Target, DUF3052 domain-containing protein from Bacillales: MDELLKKLRYKQGPAILLNAPEGYQSLIEEADNENDKMEFLLMFANNSEEVKTWFPKALSVLKEDGIFWIAFPKKSSKVKTDINRDTLFKLVQELSDFRAVSNVSLDEKWSALRFRHQDLVKSKK

Starting nanobody (VHH), numbered sequentially rather than by an antibody scheme: QVQLVESGGGLVQAGGSLRLSCAASGRSLSRVAMGWFRQAPGKERDIVAAIYPKKDATYYADSVKGRFTISRDNAKNTVYLQMNSLKPEDTAVYYCNALGYPPRLYGEPVSWGQGTQVTVSS

Predicted starting complex, target first:
Amino acid sequence: MDELLKKLRYKQGPAILLNAPEGYQSLIEEADNENDKMEFLLMFANNSEEVKTWFPKALSVLKEDGIFWIAFPKKSSKVKTDINRDTLFKLVQELSDFRAVSNVSLDEKWSALRFRHQDLVKSKK
Amino acid sequence: QVQLVESGGGLVQAGGSLRLSCAASGRSLSRVAMGWFRQAPGKERDIVAAIYPKKDATYYADSVKGRFTISRDNAKNTVYLQMNSLKPEDTAVYYCNALGYPPRLYGEPVSWGQGTQVTVSS
């Protein structure tokens, strides 16, 4: 369990899961204060429609350079979907100035891409 | 140098309608996903609606779905929020900006405007 949180780069601070599948076992204690901006956000999307639906909400609560993951179905999950790693990356580029910086496996059904604002990827100034 | 100016708010009775405008100066909004946000006293600014660069892609918060319509006119560099069937719960200051926290246009941070007050009386 702690190894997954290390893969997700979560240490501490306000966190939220968006659109999590029914019965998903959350390892993260979600914030209960709606005024907090999130240090960590994991958004689930089964397809491009769900990405478009939840992405604006995610961005509205995410702290500057907060840890931001979008989970999407693995090919092996057999979920009928119009997204995969490459098309999710492209879709997020169309919606925003965010870009993918890492990819991890969450479990047998879900992979996740981590996104950062493009201007923050070049942080050596 | 991008400035966003919200207008069109006011006092309206429940069930009424208002149309908000978000005019941009300096940079085109045509390739940018834009949102309308609102902030009631004591609450965080939260997203109400968004419109993506592609014409057929919009987002609405559940609390406003079916009542509010976001649109844009790229020739006027303006984004609109048509608000119908207004409820007292819609009372807030409304803001527009690019999606993201902080919001950015063409790589530059964009300050929030003054917003436009919408007050819905019962």
């Amino acid at each position: 369990m702690d190894e997954l949180l290390k893969k997700l780069r979560y240490k501490q601070g306000p966190a939220i899961l968006l659109n999590a599948p029914e019965g998903y076992q959350s390892l993260i204690e979600e914030a209960d204060n709606e005024n907090d901006k999130m240090e960590f956000l994991l958004m689930f999307a089964n397809n491009s429609e769900e990405v478009k639906t939840w992405f604006p909400k995610a961005l509205s609560v995410l702290k500057e350079d907060g840890i931001f993951w979008i989970a999407f179905p693995k090919k092996s999950s057999k979920v009928k979907t119009d997204i995969n790693r490459d098309t999710l990356f492209k879709l997020v580029q169309e919606l925003s100035d965010f870009r993918a910086v890492s990819n991890v496996s969450l479990d047998e059904k879900w992979s996740a891409l981590r996104f950062r604002h493009q201007d923050l990827v070049k942080s050596k100034k | 140098q991008v400035q966003l100016v919200e207008s069109g708010g006011g006092l309206v009775q429940a069930g009424g309608s208002l149309r908000l405008s978000c005019a941009a100066s300096g940079r085109s909004l045509s390739r940018v996903a834009m949102g309308w946000f609102r902030q009631a006293p004591g609450k965080e600014r939260d997203i109400v609606a968004a419109i993506y660069p592609k014409k057929d892609a919009t987002y609405y918060a559940d609390s406003v779905k079916g009542r509010f319509t976001i649109s844009r006119d790229n020739a006027k560099n303006t984004v609109y929020l048509q608000m119908n069937s207004l409820k007292p719960e819609d009372t807030a200051v409304y803001y527009c900006n690019a999606l993201g926290y902080p919001p950015r246009l063409y790589g530059e941070p964009v300050s929030w405007g003054q917003g436009t007050q919408v007050t819905v009386s019962s």

All structures and binding effects described here are computational predictions, not measurements.

## Variant 1

The variant carrying p.Gly100Phe and p.Leu105Ile, both in CDR3, is predicted to be a stronger binder than the starting design. The starting design has no reliably modelled binding mode. In the variant, Phe100 lies against target Leu59, Leu62, Glu64, Phe98 and His117, and Ile105 meets target His117, Asp119 and Leu120. The ring plausibly covers a largely nonpolar patch that glycine cannot, although this comparison does not separate the two replacements. Both are retained in the template, the best design so far.

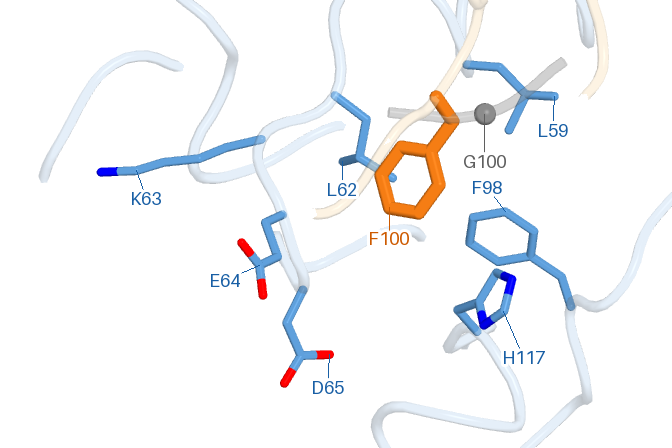
Binder p.Gly100Phe is shown with the old residue in gray, the new in orange and target residues, including Leu59, Leu62 and Phe98, in blue. In every panel, a dashed line is a polar contact in that particular model; some don't hold up in repeat predictions, and the text doesn't count them.

## Variant 2

With p.Pro102Lys in CDR3, predicted affinity is much lower than that of the template. Pro102 rests against target Glu64, whereas the lysine variant cannot be placed with confidence. Lysine might be expected to complement glutamate, but the proline may matter more for holding the loop in shape. The template is unchanged.

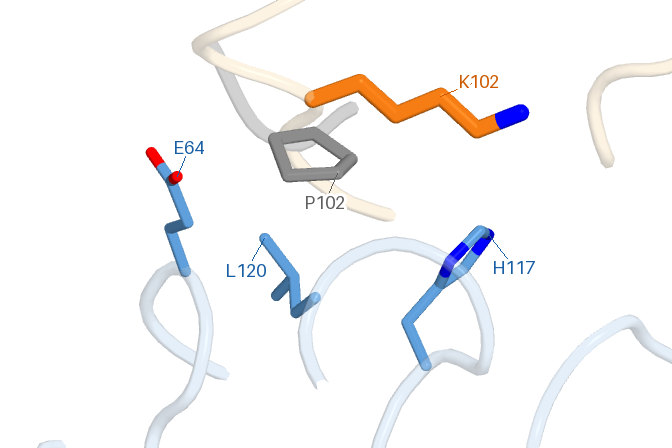
The p.Pro102Lys variant is overlaid on the template pose near target Glu64, His117 and Leu120.

## Variant 3

The sequence containing p.Arg31Asn, in CDR1, is modelled to bind about as tightly as the template. Arg31 forms a salt bridge with target Asp97, while the shorter, neutral asparagine makes no consistent contact. The ion pair therefore appears dispensable, perhaps because water competes for both charges. The template keeps Arg31.

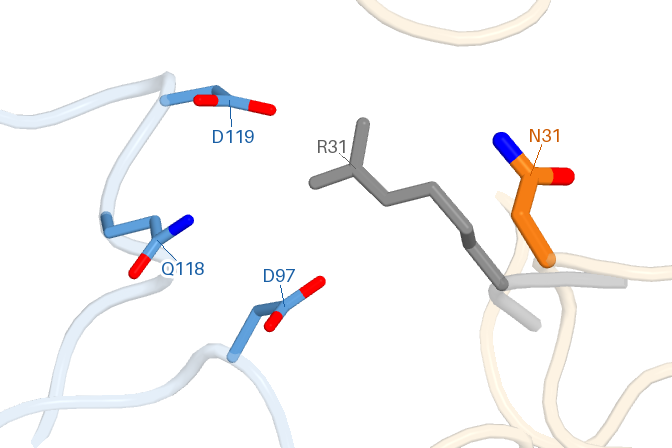
Binder p.Arg31Asn is shown with target Asp97, Gln118 and Asp119.

## Variant 4

Where p.Phe100Trp and p.Arg104Tyr are made together in CDR3, predicted affinity falls. Trp100 keeps the phenylalanine's contacts and adds a hydrogen bond to the backbone of target Leu62. Tyr104 still touches target Leu120 and hydrogen-bonds to target Glu64 through its own backbone, but can only lie against the glutamate with which arginine forms a salt bridge. Either the missing charge or the bulkier indole could be responsible. Neither replacement is adopted.

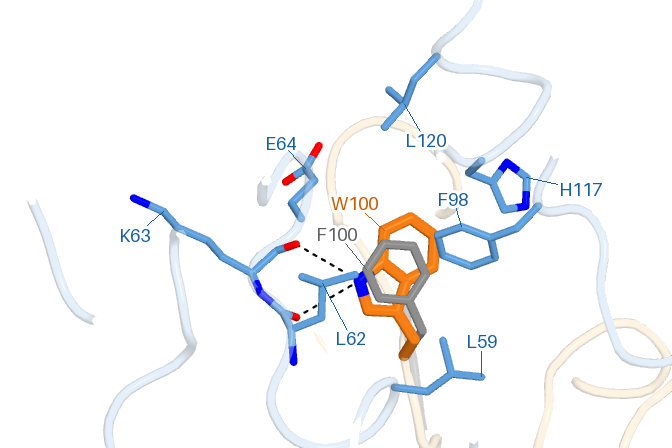
Binder p.Phe100Trp is shown with target Leu59, Leu62, Glu64, Phe98 and His117.

## Variant 5

When introduced alone, p.Phe100Ile severely impairs predicted binding. The template's ring spans target residues from Leu59 to His117, but isoleucine leaves the binding mode uncertain. Hydrophobicity alone seems insufficient, since a short, branched side chain probably lacks the reach and flat face that this patch favors. Phe100 stays.

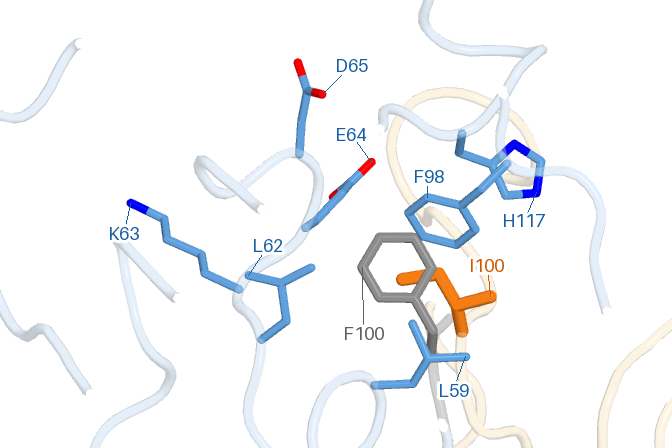
Binder p.Phe100Ile is shown with target Leu59, Leu62, Phe98 and His117.

## Variant 6

The variant combining p.Tyr59Arg in CDR2 and p.Leu99Gln in CDR3 is a much weaker predicted binder than the template. Binder Tyr59 sits on target Thr53 and Pro56. Leu99 covers Pro56 and Leu59 of the same target helix, and its backbone hydrogen-bonds to that of target Ser60. The variant has no dependable pose. A polar amide may suit the nonpolar site poorly, and arginine may be repelled by the helix's lysines, but these effects cannot be separated. The template stands.

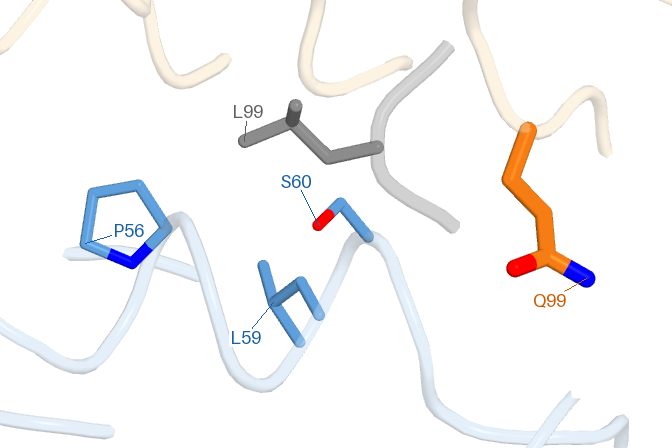
The p.Leu99Gln replacement is overlaid on the template pose beside target Pro56, Leu59 and Ser60.

## Variant 7

With p.Arg31Leu in CDR1 and p.Tyr52Arg in CDR2, computed affinity is far below the template's. In the template, Arg31 pairs with target Asp97 and Tyr52 nestles against target Phe55, Pro56 and Leu95. The variant yields no trustworthy complex. Because variant 3 tolerates loss of the salt bridge, the charge introduced at the nonpolar site is the likelier cause, although leucine at position 31 is not tested alone. Both replacements are discarded.

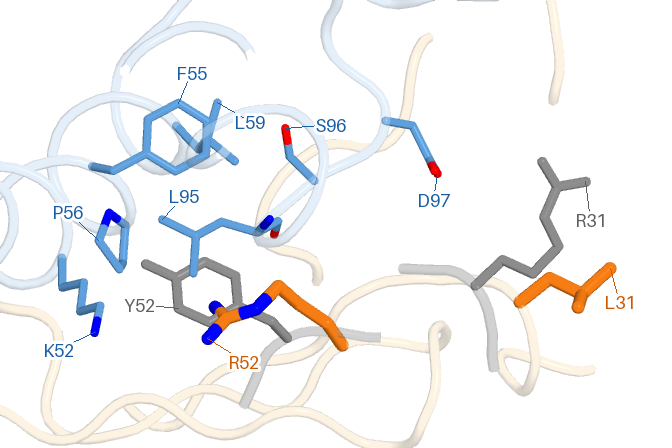
Binder p.Tyr52Arg and p.Arg31Leu are shown with target Phe55, Pro56, Leu95 and Asp97.

## Variant 8

The sequence containing p.Phe100Met and p.Pro103Asp, both in CDR3, is expected to bind much more loosely than the template. Phe100 and Pro103 both touch target Glu64, and the variant has no well-defined placement. Flexible methionine may be a poor substitute for the ring, while aspartate would bring negative charge close to that glutamate. Either could explain the result, and neither is kept.

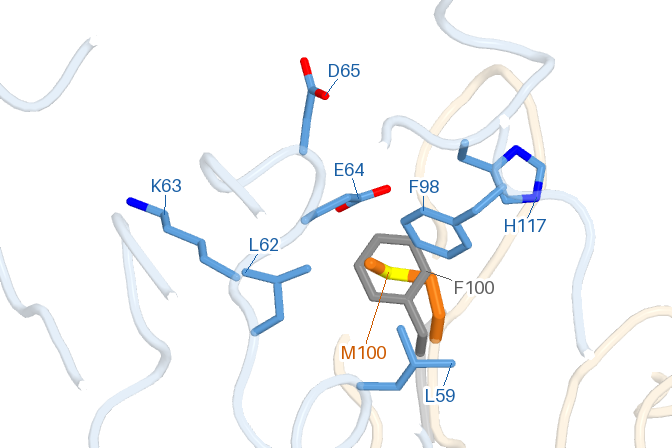
Binder p.Phe100Met is shown with target Leu59, Leu62, Glu64, Phe98 and His117.

## Variant 9

Where p.Tyr59Gln is made in CDR2, predicted affinity climbs sharply. Glutamine preserves the tyrosine's contacts with target Thr53 and Pro56 and also reaches target Lys52. Elsewhere, framework Asp46 gains a salt bridge with target Lys57, while binder Lys54 no longer rests on target Ser96, nor Phe100 on target Leu59. A slimmer, neutral polar side chain may let the nanobody settle better against this helix, although the contacts only partly explain so large a gain. This variant becomes the template.

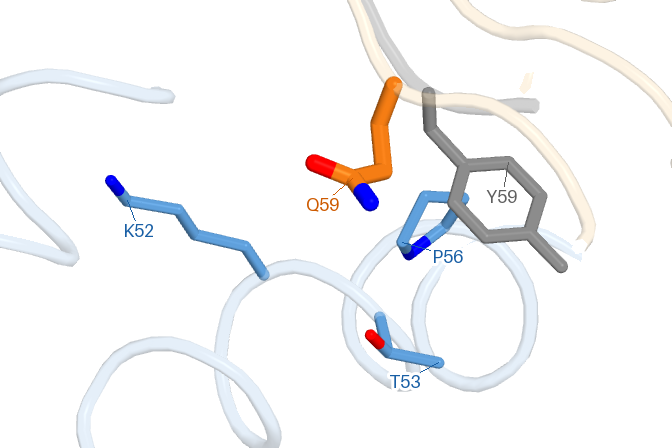
Binder p.Tyr59Gln is shown with target Lys52, Thr53 and Pro56.

## Variant 10

Introduced into the new template, the reversion p.Phe100Gly greatly impairs predicted binding. Phenylalanine contacts target Leu62, Glu64, Phe98 and His117, whereas glycine only grazes target Leu59. Binder Arg104 also stops lying against target Glu64 and Leu120, and Ile105 loses target His117. The ring thus appears to support neighboring CDR3 contacts as well as its own, and Ile105 does not compensate for its absence. Phe100 is retained.

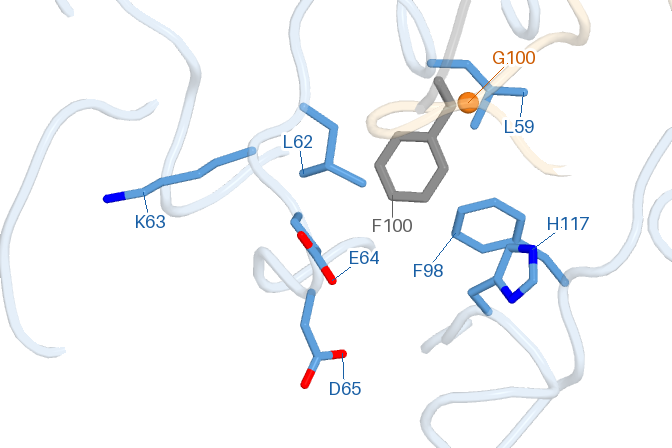
Binder p.Phe100Gly is shown with target Leu59, Leu62, Glu64, Phe98 and His117.

## Variant 11

Set against the template, the p.Leu99Tyr variant is predicted to be a far weaker binder. Leucine fits against target Pro56 and Leu59, with its backbone bonded to target Ser60, but tyrosine gives no reliable binding mode. The chains approach closely here, so a long, rigid ring may not fit. Leu99 remains.

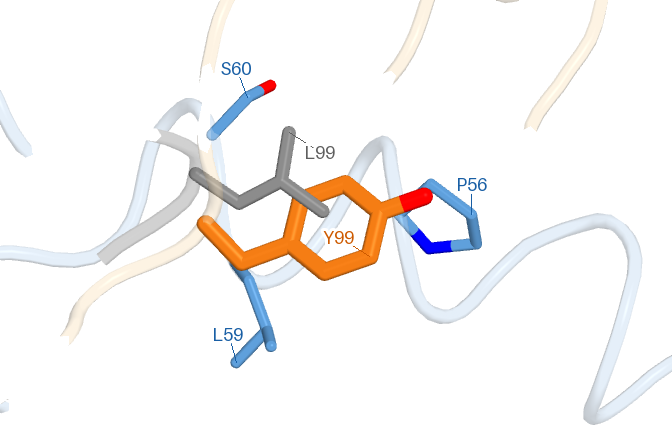
Binder p.Leu99Tyr is shown with target Pro56, Leu59 and Ser60.

## Variant 12

With p.Pro103Thr, predicted affinity is essentially the same as the template's. Proline simply abuts target Glu64, whereas threonine hydrogen-bonds to it through both backbone and side chain. Binder Arg104 also gains a salt bridge with target Asp65. These additions bring no clear benefit, possibly because displacing water and giving up proline's rigidity offset them. The template keeps Pro103.

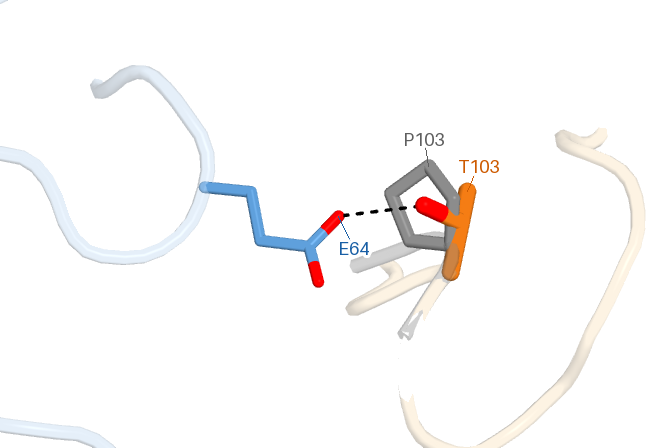
Binder p.Pro103Thr is shown with target Glu64.

## Variant 13

The sequence containing p.Leu99Val is modelled to bind far more loosely than the template. Valine touches target Leu59 and Ser60 but loses the leucine's contact with Pro56 and its backbone hydrogen bond to Ser60. CDR2 contacts also change: Lys54 regains target Ser96, and Gln59 exchanges target Thr53 for Leu95. Since a smaller side chain fares poorly as well as a larger one, this site seems to select for leucine's particular length and shape. The replacement is not adopted.

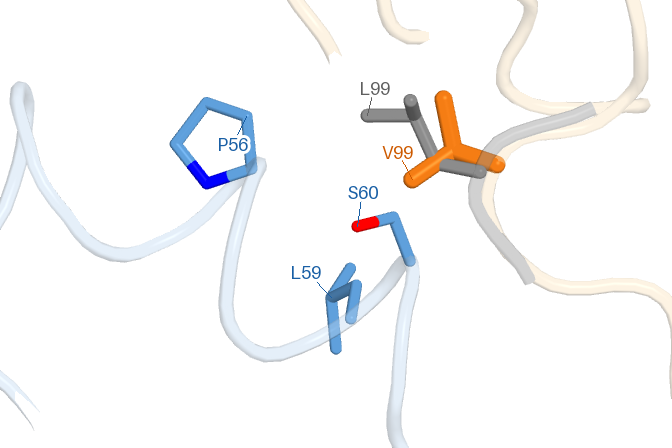
Binder p.Leu99Val is shown with target Pro56, Leu59 and Ser60.

## Variant 14

Where p.Ala50Tyr in CDR2 accompanies p.Arg104Asn in CDR3, computed affinity drops steeply. In the template, Ala50 sits against target Pro56, while Arg104 lies along target Glu64 and Leu120 and binds the glutamate through both a salt bridge and its backbone. The variant's placement is uncertain. Tyrosine may crowd the helix, and asparagine lacks arginine's charge and reach, but their contributions are unresolved. The template is unchanged.

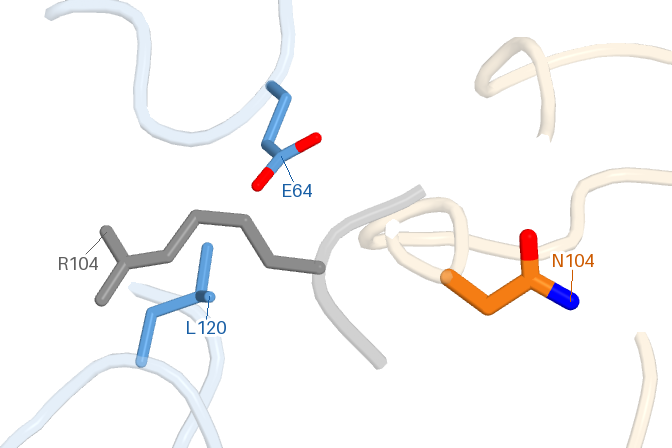
The p.Arg104Asn replacement is overlaid on the template pose beside target Glu64 and Leu120.

## Variant 15

When introduced into the template, p.Phe100Tyr improves predicted binding. Tyrosine keeps the ring's contacts with target Leu62, Glu64, Phe98 and His117, restores contact with target Leu59, and hydrogen-bonds to the backbone of target Asp65. The added hydroxyl probably secures the ring to this loop while preserving a shape that already fits. This variant becomes the template.

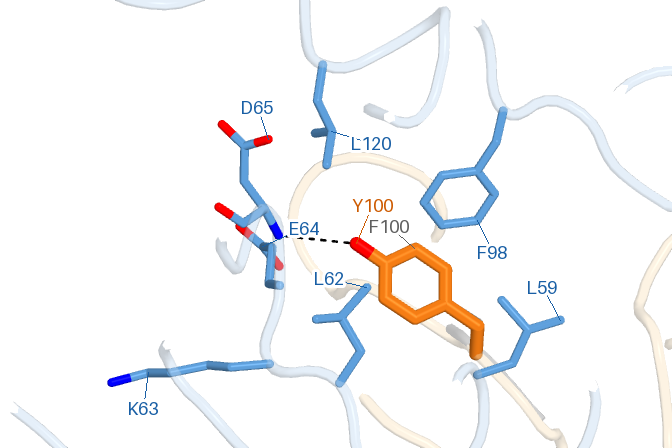
Binder p.Phe100Tyr is shown with target Leu59, Leu62, Glu64, Asp65 and Phe98.

## Variant 16

The variant carrying p.Tyr52Arg and p.Leu99Lys is a much weaker predicted binder than the template. Binder Tyr52 covers target Phe55 and Leu95, and Leu99 covers target Pro56 and Leu59. With both replaced, no credible pose emerges. Burying positive charge against these nonpolar residues is probably costly, consistent with variants 6 and 7, though neither replacement is tested alone. Both are discarded.

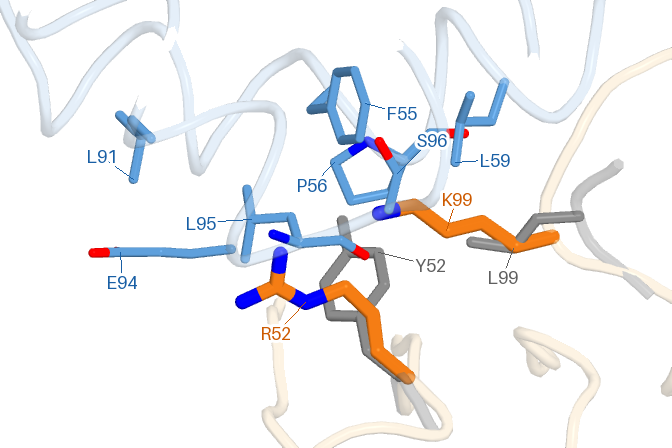
The p.Tyr52Arg and p.Leu99Lys variant is overlaid on the template pose near target Phe55, Pro56, Leu59 and Leu95.

## Final design and target preferences

Variant 15 is the best design overall, differing from the start by p.Tyr59Gln, p.Gly100Tyr and p.Leu105Ile. Its interface is modelled with confidence, and its predicted binding is far stronger than the starting design's.

Final sequence: QVQLVESGGGLVQAGGSLRLSCAASGRSLSRVAMGWFRQAPGKERDIVAAIYPKKDATQYADSVKGRFTISRDNAKNTVYLQMNSLKPEDTAVYYCNALYYPPRIYGEPVSWGQGTQVTVSS

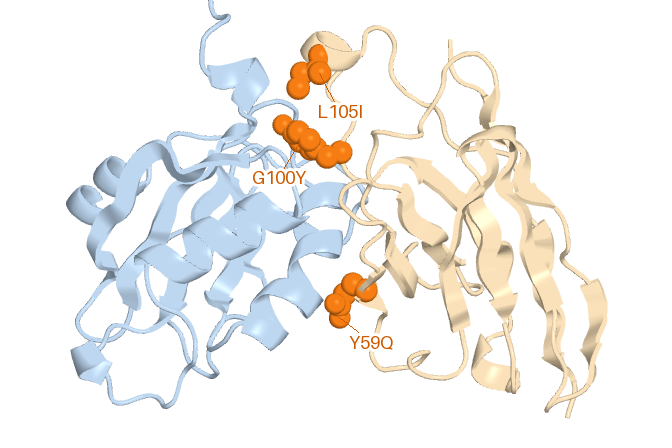
The final complex is shown with the target in pale blue, the binder in pale orange and side chains that differ from the start as orange spheres.

The predictions favor an aromatic ring at binder position 100, preferably tyrosine, to cover target Leu59, Leu62, Phe98 and His117 and bond to the Asp65 backbone. Against the target helix spanning Lys52 to Ser60, they favor leucine at binder position 99 and glutamine at 59. Pro102 is preferred to lysine beside target Glu64.

Evidence from paired replacements is less direct, but supports binder Tyr52 against target Phe55 and Leu95, a small Ala50 against Pro56, Arg104 beside Glu64, and Ile105 against His117 and Leu120. The framework adds untested contacts, including binder Asp46 with target Lys57 and binder Glu44 with the backbone of target Glu34. Asparagine is tolerated at binder position 31, as is threonine at 103.

The predictions argue against nonaromatic residues at position 100, larger or smaller residues at 99 and, more tentatively, charged or strongly polar side chains at 52 and 99. Extra polar contacts do not reliably help, and the modelled interface appears to depend chiefly on a close fit to the target's nonpolar surface.